User: The target is NADH dehydrogenase [ubiquinone] 1 alpha subcomplex assembly factor 3, from Rhodobacterales.

Target sequence: MEINEVSFNGQPPVDSYGPGFFRVSNIIHKGALFLTLKGSIDWTGLDDLAAIIENKDDYDVVFIGMGKEISPLPKAISNRLEKAGVPFEVMNSPSACRTYNVLLSEERRVGLAVLPI

Starting antibody Fv: VH: EVQLVESGGGLVQPGGSLRLSCAASGFTSSKYWMHWVRQAPGKGLEWVASIYSDGSRKYYADSVKGRFTISADTSKNTAYLQMNSLRAEDTAVYYCARGGDPSSYFLQMAYWGQGTLVTVSS VL: DIQMTQSPSSLSASVGDRVTITCRASQSVEILLAWYQQKPGKAPKLLIYSASRLQSGVPSRFSGSRSGTDFTLTISSLQPEDFATYYCQQSFRSSYTFGEGTKVEIK

A model of the two together, with the target as the first chain:
């Protein structure tokens, strides 16, 4: 049995997205997507703040995409992230993906936590 | 109380060198971005350089690349700007700035020092 | 580099006036735009980040908005302490470009 090392030489950008999915490293991710320097992390969406909090040392800011339209983060969620010291910005999911890709290309430490459109 | 204090400004001849310091106190996080922003007399703000607190990432404005070096000493909560090959157009008040606690938010400059004047003149 | 074009370069206004300052980015910066206030002889002070988010401790009479690459800072009812120079700044590209500034003066 050959064991291939999965290289995380660089944090992957978002290649594309559409209704209900994101493409990352030519792999389709259905539903919500959470990316850090560790790659794709299992994440069910905003009901799983623990994943974002537990990985906060992997980024200087996480971009939170709220789906097709810009929507404010529910106050209970934003308060919990702020109390945990998580640096975040809220956008619609297309803007979050574009912002993540640009900042990543300039070697900035960024995470992406996006809901599908 | 959160505080940033710049030092090291002064008068220097063209082609000379100067080292600026930015001492931070009252912050709780060791993870932050520090920035240098300058303002020439009667002019607007110009970003100069940025550094992540552990020294792993550095960015420079094109106008200073190759002449200025940003650095940090985490044991002293201090950032530095080494300025070499100074020119008259480098004359400015130099501010240091950083993101807020508890986390450094590199996309905003929430805290600013009061600045230190650098004059480059014959 | 992204150019940030601010207008007007200066304006005169009275206490109580509604004041609007515009900043246009030469290309998309998404929402990564901040507004700063600077009084003479003082360091800048962050007012607005992420285009529309109010910094802690900043009065609610300040607001920011975005339409594409056009960004607006609004002071709904100008107060005596608001006479200052205002700068926008993009943080989308690592050049972190500031606008040229808008001076708000007493009429």
């Amino acid at each position: 049995m050959e064991i291939n090392e999965v290289s995380f030489n660089g944090q992957p950008p978002v290649d594309s997205y559409g209704p209900g999915f994101f493409r990352v490293s030519n792999i389709i991710h259905k539903g919500a997507l959470f990316l850090t320097l560790k790659g794709s992390i299992d994440w069910t969406g905003l009901d799983d703040l623990a994943a974002i909090i537990e990985n906060k040392d992997d980024y200087d800011v996480v971009f939170i995409g709220m789906g097709k339209e810009i929507s404010p983060l529910p106050k209970a969620i934003s308060n919990r992230l702020e109390k945990a010291g998580v640096p975040f910005e809220v956008m619609n999911s297309p803007s979050a993906c574009r912002t993540y890709n640009v900042l990543l290309s300039e070697e900035r430490r960024v995470g992406l936590a996006v809901l599908p459109i | 109380e959160v505080q940033l204090v710049e030092s090291g400004g002064g008068l220097v001849q063209p082609g000379g060198s100067l080292r600026l310091s930015c001492a931070a106190s009252g912050f709780t996080s060791s993870k932050y971005w520090m920035h240098w922003v300058r303002q020439a007399p009667g002019k607007g703000l110009e970003w100069v350089a940025s550094i992540y607190s552990d020294g792993s990432r550095k960015y420079y404005a094109d106008s200073v690349k190759g002449r200025f070096t940003i650095s940090a000493d985490t044991s002293k909560n201090t950032a530095y700007l080494q300025m070499n090959s100074l020119r008259a157009e480098d004359t400015a008040v130099y501010y240091c700035a950083r993101g807020g606690d508890p986390s450094s938010y590199f996309l905003q400059m929430a805290y600013w020092g009061q600045g230190t004047l650098v004059t480059v003149s014959s | 580099d992204i150019q940030m074009t601010q207008s007007p370069s200066s304006l005169s206004a009275s206490v109580g006036d509604r004041v609007t300052i515009t900043c246009r980015a030469s290309q998309s910066v998404e929402i990564l735009l901040a507004w700063y206030q600077q009084k003479p002889g003082k360091a800048p002070k962050l007012l607005i980040y992420s285009a529309s988010r109010l910094q802690s401790g900043v009065p609610s009479r300040f607001s920011g908005s975005r339409s594409g690459t056009d960004f607006t800072l609004t002071i709904s009812s100008l107060q005596p302490e608001d006479f200052a120079t205002y700068y926008c700044q993009q943080s989308f590209r690592s050049s972190y470009t500031f606008g040229e500034g808008t001076k708000v003066e007493i009429k």

Expert: All structures and binding changes discussed here are computed predictions, not measurements.

User: True or false: H:Y105L, L:S91D and L:R93N together weaken predicted binding. H: and L: mark the heavy and light chains, target residues have no prefix, and each chain is numbered sequentially.

Expert: True, predicted binding is far weaker, so the start remains the baseline. There, H:Y105 lies against V61 and hydrogen-bonds to E89, the L:S91 backbone bonds to R108, and L:R93 forms a salt bridge with E106. The candidate has no reliable pose, and no single edit can be blamed.

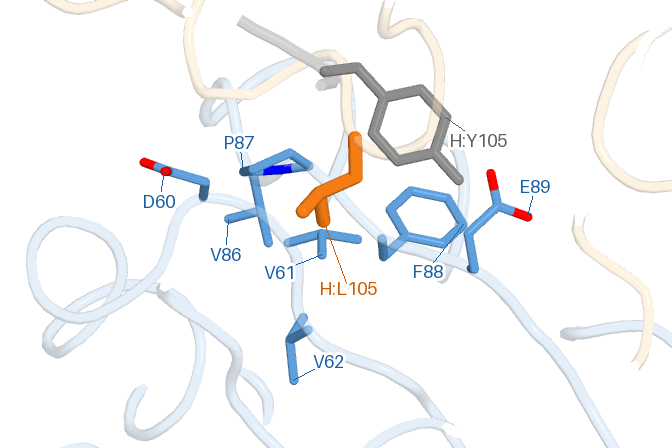
H:Y105L is overlaid on the baseline pose near V61 and E89, with the old side chain gray, the new one orange and target residues blue. The close-ups each come from a single predicted structure, whose polar contacts are dashed; a bond that most other predictions lack is treated as absent in the text.

User: I'm tempted to drop the candidate with H:S103G and L:Y96R. Would I miss a better binder?

Expert: No, drop it; predicted binding falls steeply. In the baseline, H:S103 rests on P87 and L:Y96 hydrogen-bonds to R108. The candidate cannot be placed with confidence, leaving the cause open.

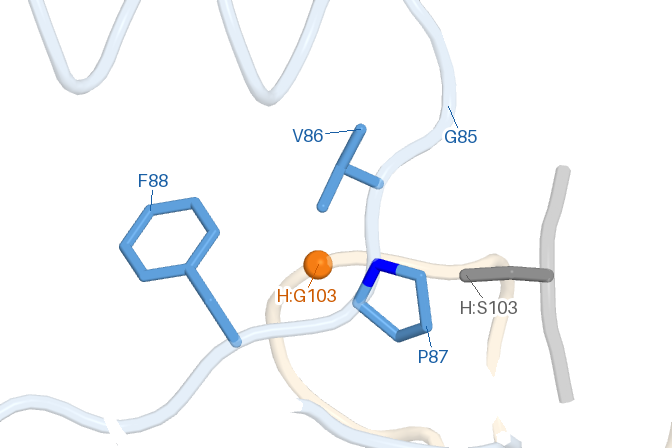
H:S103G is overlaid on the baseline pose beside V86 and P87.

User: Characterise the outcome of L:S91R.

Expert: Severely impaired binding is predicted. This CDR-L3 serine bonds to R108 through its backbone, and no dependable pose emerges with arginine. Given the earlier aspartate candidate, the site may tolerate larger, charged side chains poorly.

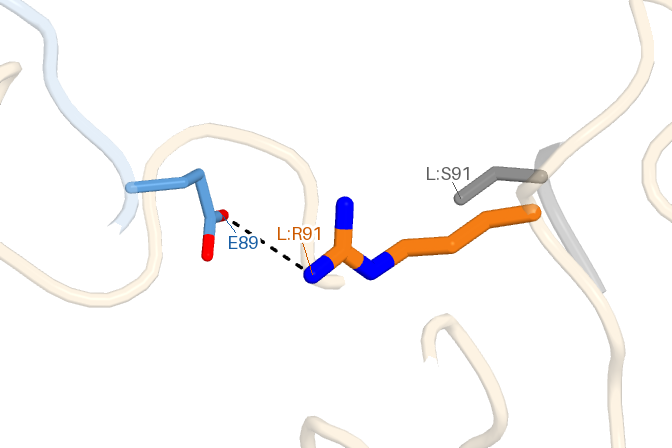
L:S91R is shown with target E89.

User: Assess whether H:S104N with H:Y105K damages binding.

Expert: It does; predicted binding suffers. In CDR-H3, H:S104 only grazes D60, while the asparagine settles against P87. The lysine loses the tyrosine's contacts with V61 and E89, and H:F106 leaves L103. These losses may outweigh the gains, which include a hydrogen bond from L:S94 to E106.

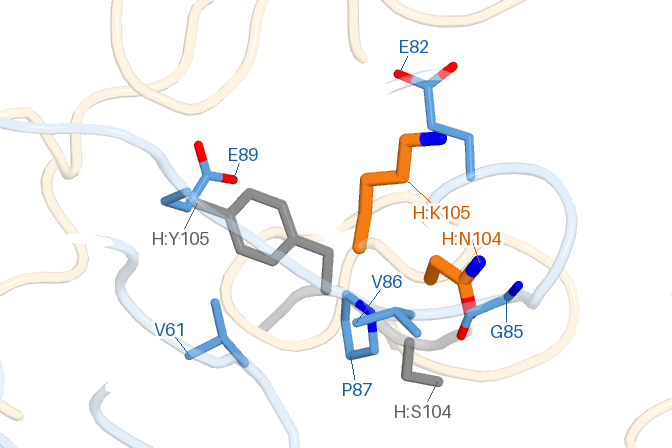
H:S104N and H:Y105K are shown with V61, P87 and E89.

User: Where does H:S104N with H:F106Y land relative to the baseline?

Expert: Below it in predicted binding. This time the asparagine finds no lasting partner. H:F106 sits against L103 and R108, whereas tyrosine adds a hydrogen bond to R108 but gives up L103. Losing that nonpolar contact may hurt, though neither edit is isolated.

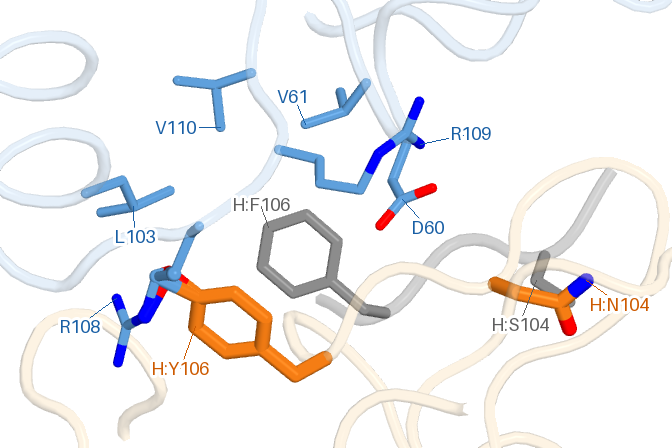
H:S104N and H:F106Y are shown with D60, L103 and R108.

User: True or false: H:W33L, L:S94A and L:Y96R together make a weaker binder.

Expert: False, predicted binding is stronger, and this becomes the baseline. Leucine gives up the H:W33 hydrogen bond to D60. L:A94 keeps the backbone bond to E106 and adds packing against R108, while L:R96 trades a hydrogen bond to R108 for a normally unfavorable meeting of positive charges.

Elsewhere, H:Y105 loses its bond to E89 and H:F106 leaves L103, but CDR-H2 gains salt bridges from H:D54 to R109 and H:R57 to E107. Those may explain the improvement, which belongs to the edits as a group.

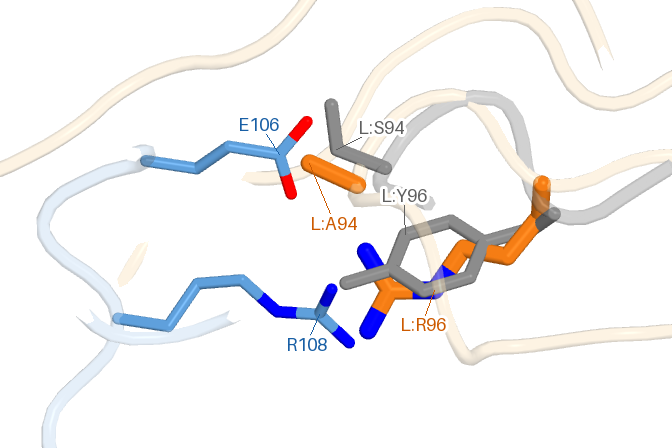
L:S94A and L:Y96R are shown with E106 and R108.

User: Would dropping L:A94R mean missing a better binder?

Expert: No; predicted binding declines. Arginine retains alanine's contacts with E106 and R108 and adds packing and hydrogen bonding at E106. The contacts don't explain the decline.

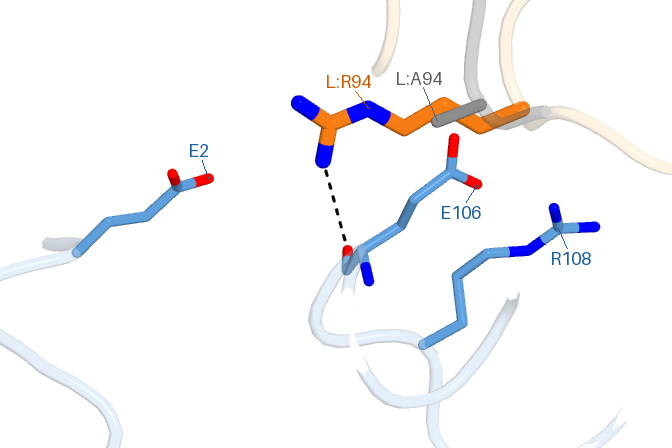
L:A94R is shown with E2, E106 and R108.

User: Characterise the outcome of H:D54G, H:Y105A and L:R93Y together.

Expert: Greatly impaired binding is expected. H:Y105 now only brushes E89, but H:D54 pairs with R109 and L:R93 with E106. Removing both charges is a plausible cause, though there is no trustworthy pose to check.

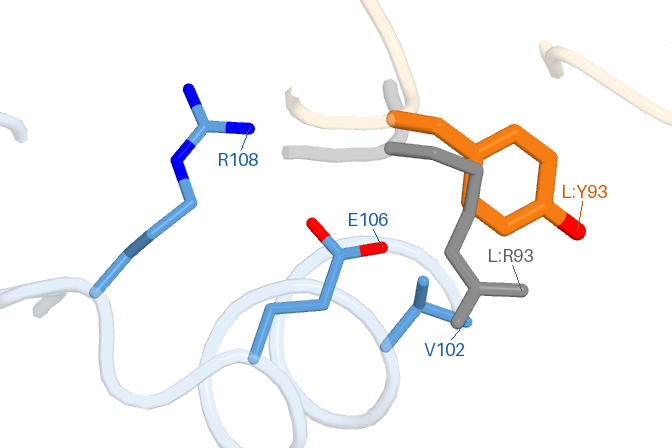
L:R93Y is shown with V102, E106 and R108.

User: Assess whether H:K31R damages binding.

Expert: It doesn't; predicted binding improves, and the edit joins the baseline. The CDR-H1 lysine bonds to the backbones of D57 and Y59 and pairs with D60. Arginine keeps all this and adds packing and a salt bridge with D57. Its broad guanidinium group probably spans the two acids better, despite nearby R109.

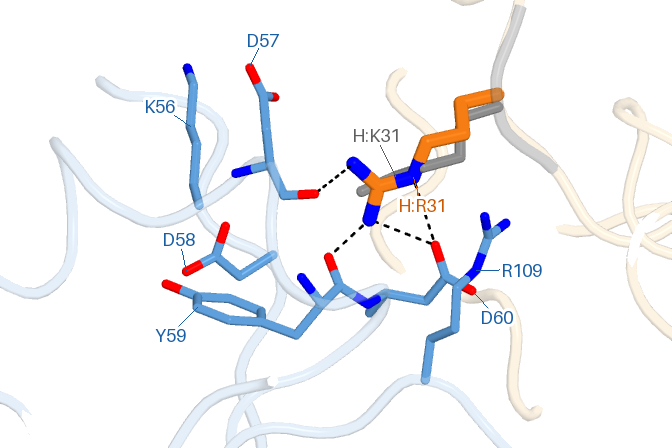
H:K31R is shown with D57, Y59, D60 and R109.

User: Where does the candidate with H:Y52N, L:L32S and L:R53Q land?

Expert: Far below the baseline in predicted binding. Asparagine exchanges the hold of H:Y52 on R109 for D60. Serine loses the packing of L:L32 against T99 and L103, and glutamine loses the L:R53 salt bridge with E89. New contacts elsewhere apparently cannot compensate.

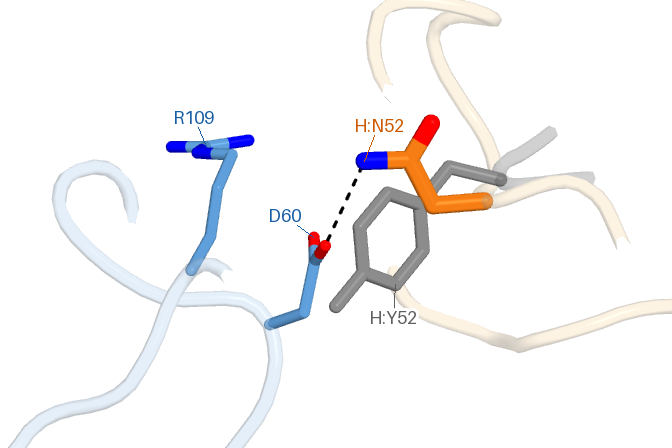
H:Y52N is shown near D60 and R109, with the baseline overlaid on the candidate's pose.

User: True or false: L:E30N with L:R93S weakens binding.

Expert: True, modelled binding is much weaker. In CDR-L1, L:E30 bonds to S95 and pairs with R98, whereas asparagine just leans on M91. Serine still hydrogen-bonds to E106 but lacks the salt bridge and V102 packing of L:R93. Neutral polar groups seem poor substitutes for this pair of charges.

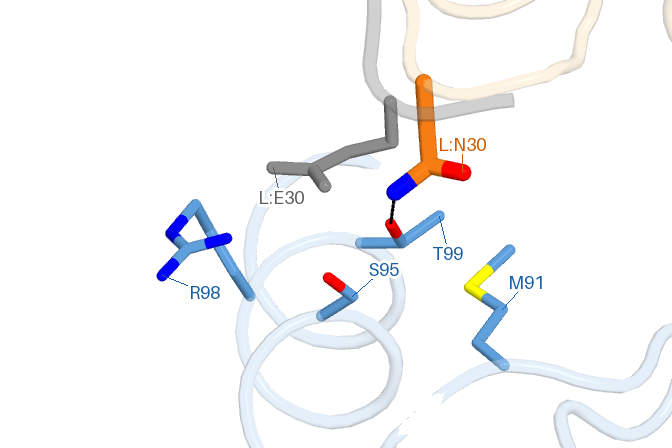
L:E30N is shown with M91, S95 and R98.

User: I'm tempted to drop H:Y59G with L:E30A. Would I miss a better binder?

Expert: No, drop it; predicted binding falls sharply. Glycine removes the H:Y59 hydrogen bonds to the backbones of E106 and E107. Alanine loses S95 and R98, merely skimming M91 and T99. This again suggests that L:E30 matters, although it never changes alone.

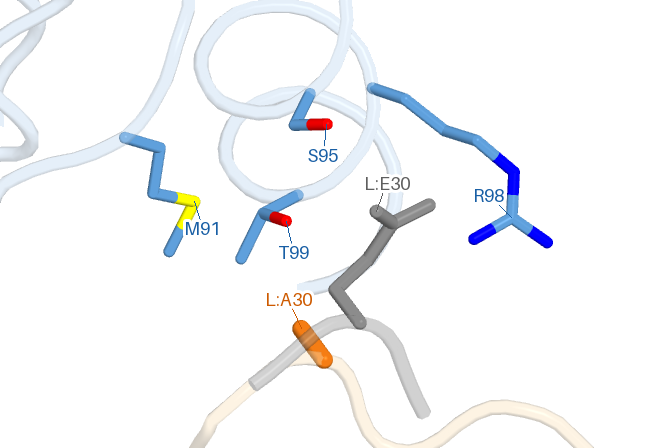
L:E30A is shown with M91, S95, R98 and T99.

User: Characterise the outcome of L:R93H.

Expert: Impaired binding is predicted. Histidine hydrogen-bonds to E106, but arginine's salt bridge and V102 contact disappear, as does the bridge from H:R31 to D57. This lone edit suggests that the position needs arginine's reach and charge, since histidine is shorter and mostly neutral.

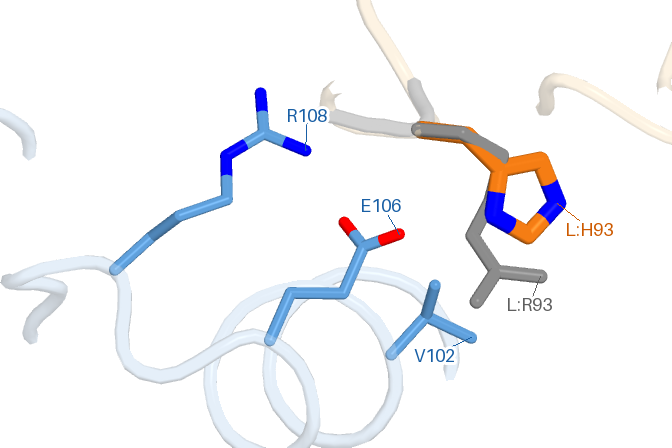
L:R93H is shown with V102, E106 and R108.

User: Assess whether H:S103G alone damages binding.

Expert: It doesn't; predicted binding is about the same, and the baseline keeps serine. Serine grazes P87, and glycine only brushes G85 through F88. Both this edit and L:Y96R are thus tolerated here, so their earlier failure together seems to depend on the surrounding sequence.

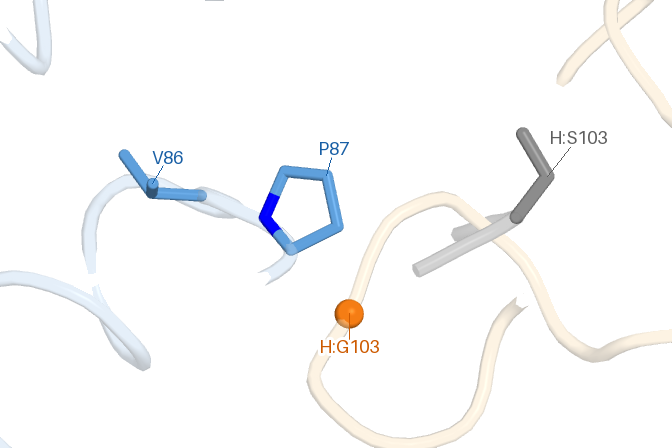
H:S103G is shown near V86 and P87, with the baseline overlaid on the candidate's pose.

User: Where does H:D101Y with H:Y105K land relative to the baseline?

Expert: Above it in predicted binding, so both edits are kept. H:D101 has no stable partner, while tyrosine lies against D60 and P87. H:P102 also gains P87, and H:S104 bonds to E89. Replacing an acid with a ring near acidic D60 plausibly helps, though the edits are not separated. Neither H:Y105 nor H:K105 holds the target here, so lysine may cost less than when tyrosine still bonded to E89.

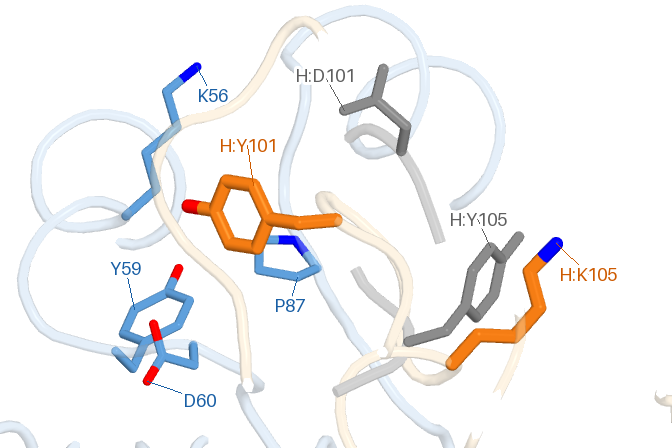
H:D101Y and H:Y105K are shown with D60 and P87, with the baseline overlaid on the candidate's pose.

User: Which design is best overall, and what does this target want?

Expert: The best carries H:K31R, H:W33L, H:D101Y, H:Y105K, L:S94A and L:Y96R. It is predicted to bind far better than the start, with a confidently modelled interface.

Final sequence: VH: EVQLVESGGGLVQPGGSLRLSCAASGFTSSRYLMHWVRQAPGKGLEWVASIYSDGSRKYYADSVKGRFTISADTSKNTAYLQMNSLRAEDTAVYYCARGGYPSSKFLQMAYWGQGTLVTVSS VL: DIQMTQSPSSLSASVGDRVTITCRASQSVEILLAWYQQKPGKAPKLLIYSASRLQSGVPSRFSGSRSGTDFTLTISSLQPEDFATYYCQQSFRASRTFGEGTKVEIK

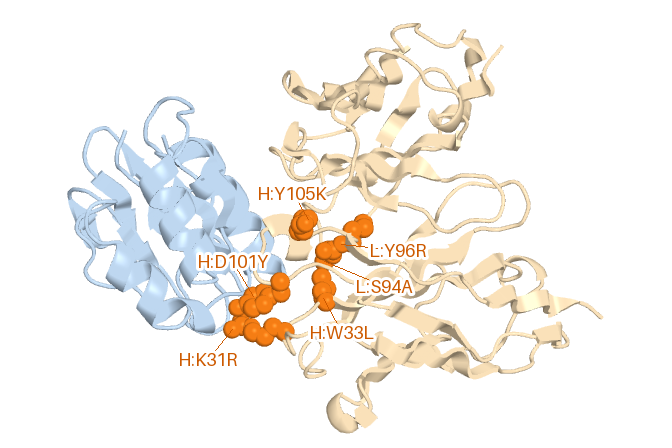
The final complex shows the target in pale blue, the binder in pale orange and side chains that differ from the start as orange spheres.

The predictions favor matched charges: arginine at H:31 for D57 and D60, and at L:93 for E106, each supported by a single edit. Grouped edits also point to acids at L:30 for R98 and H:54 for R109, and arginine at L:53 for E89.

Around these, they favor tyrosines at H:52 and H:59 for the target's backbone, a ring at H:101 against P87, and nonpolar side chains at L:32, L:92 and H:107 over the patch containing F63, T99, V102 and L103. They favor keeping L:91 and L:94 small, avoiding arginine at either, and not trading salt bridges or nonpolar packing for an extra hydrogen bond.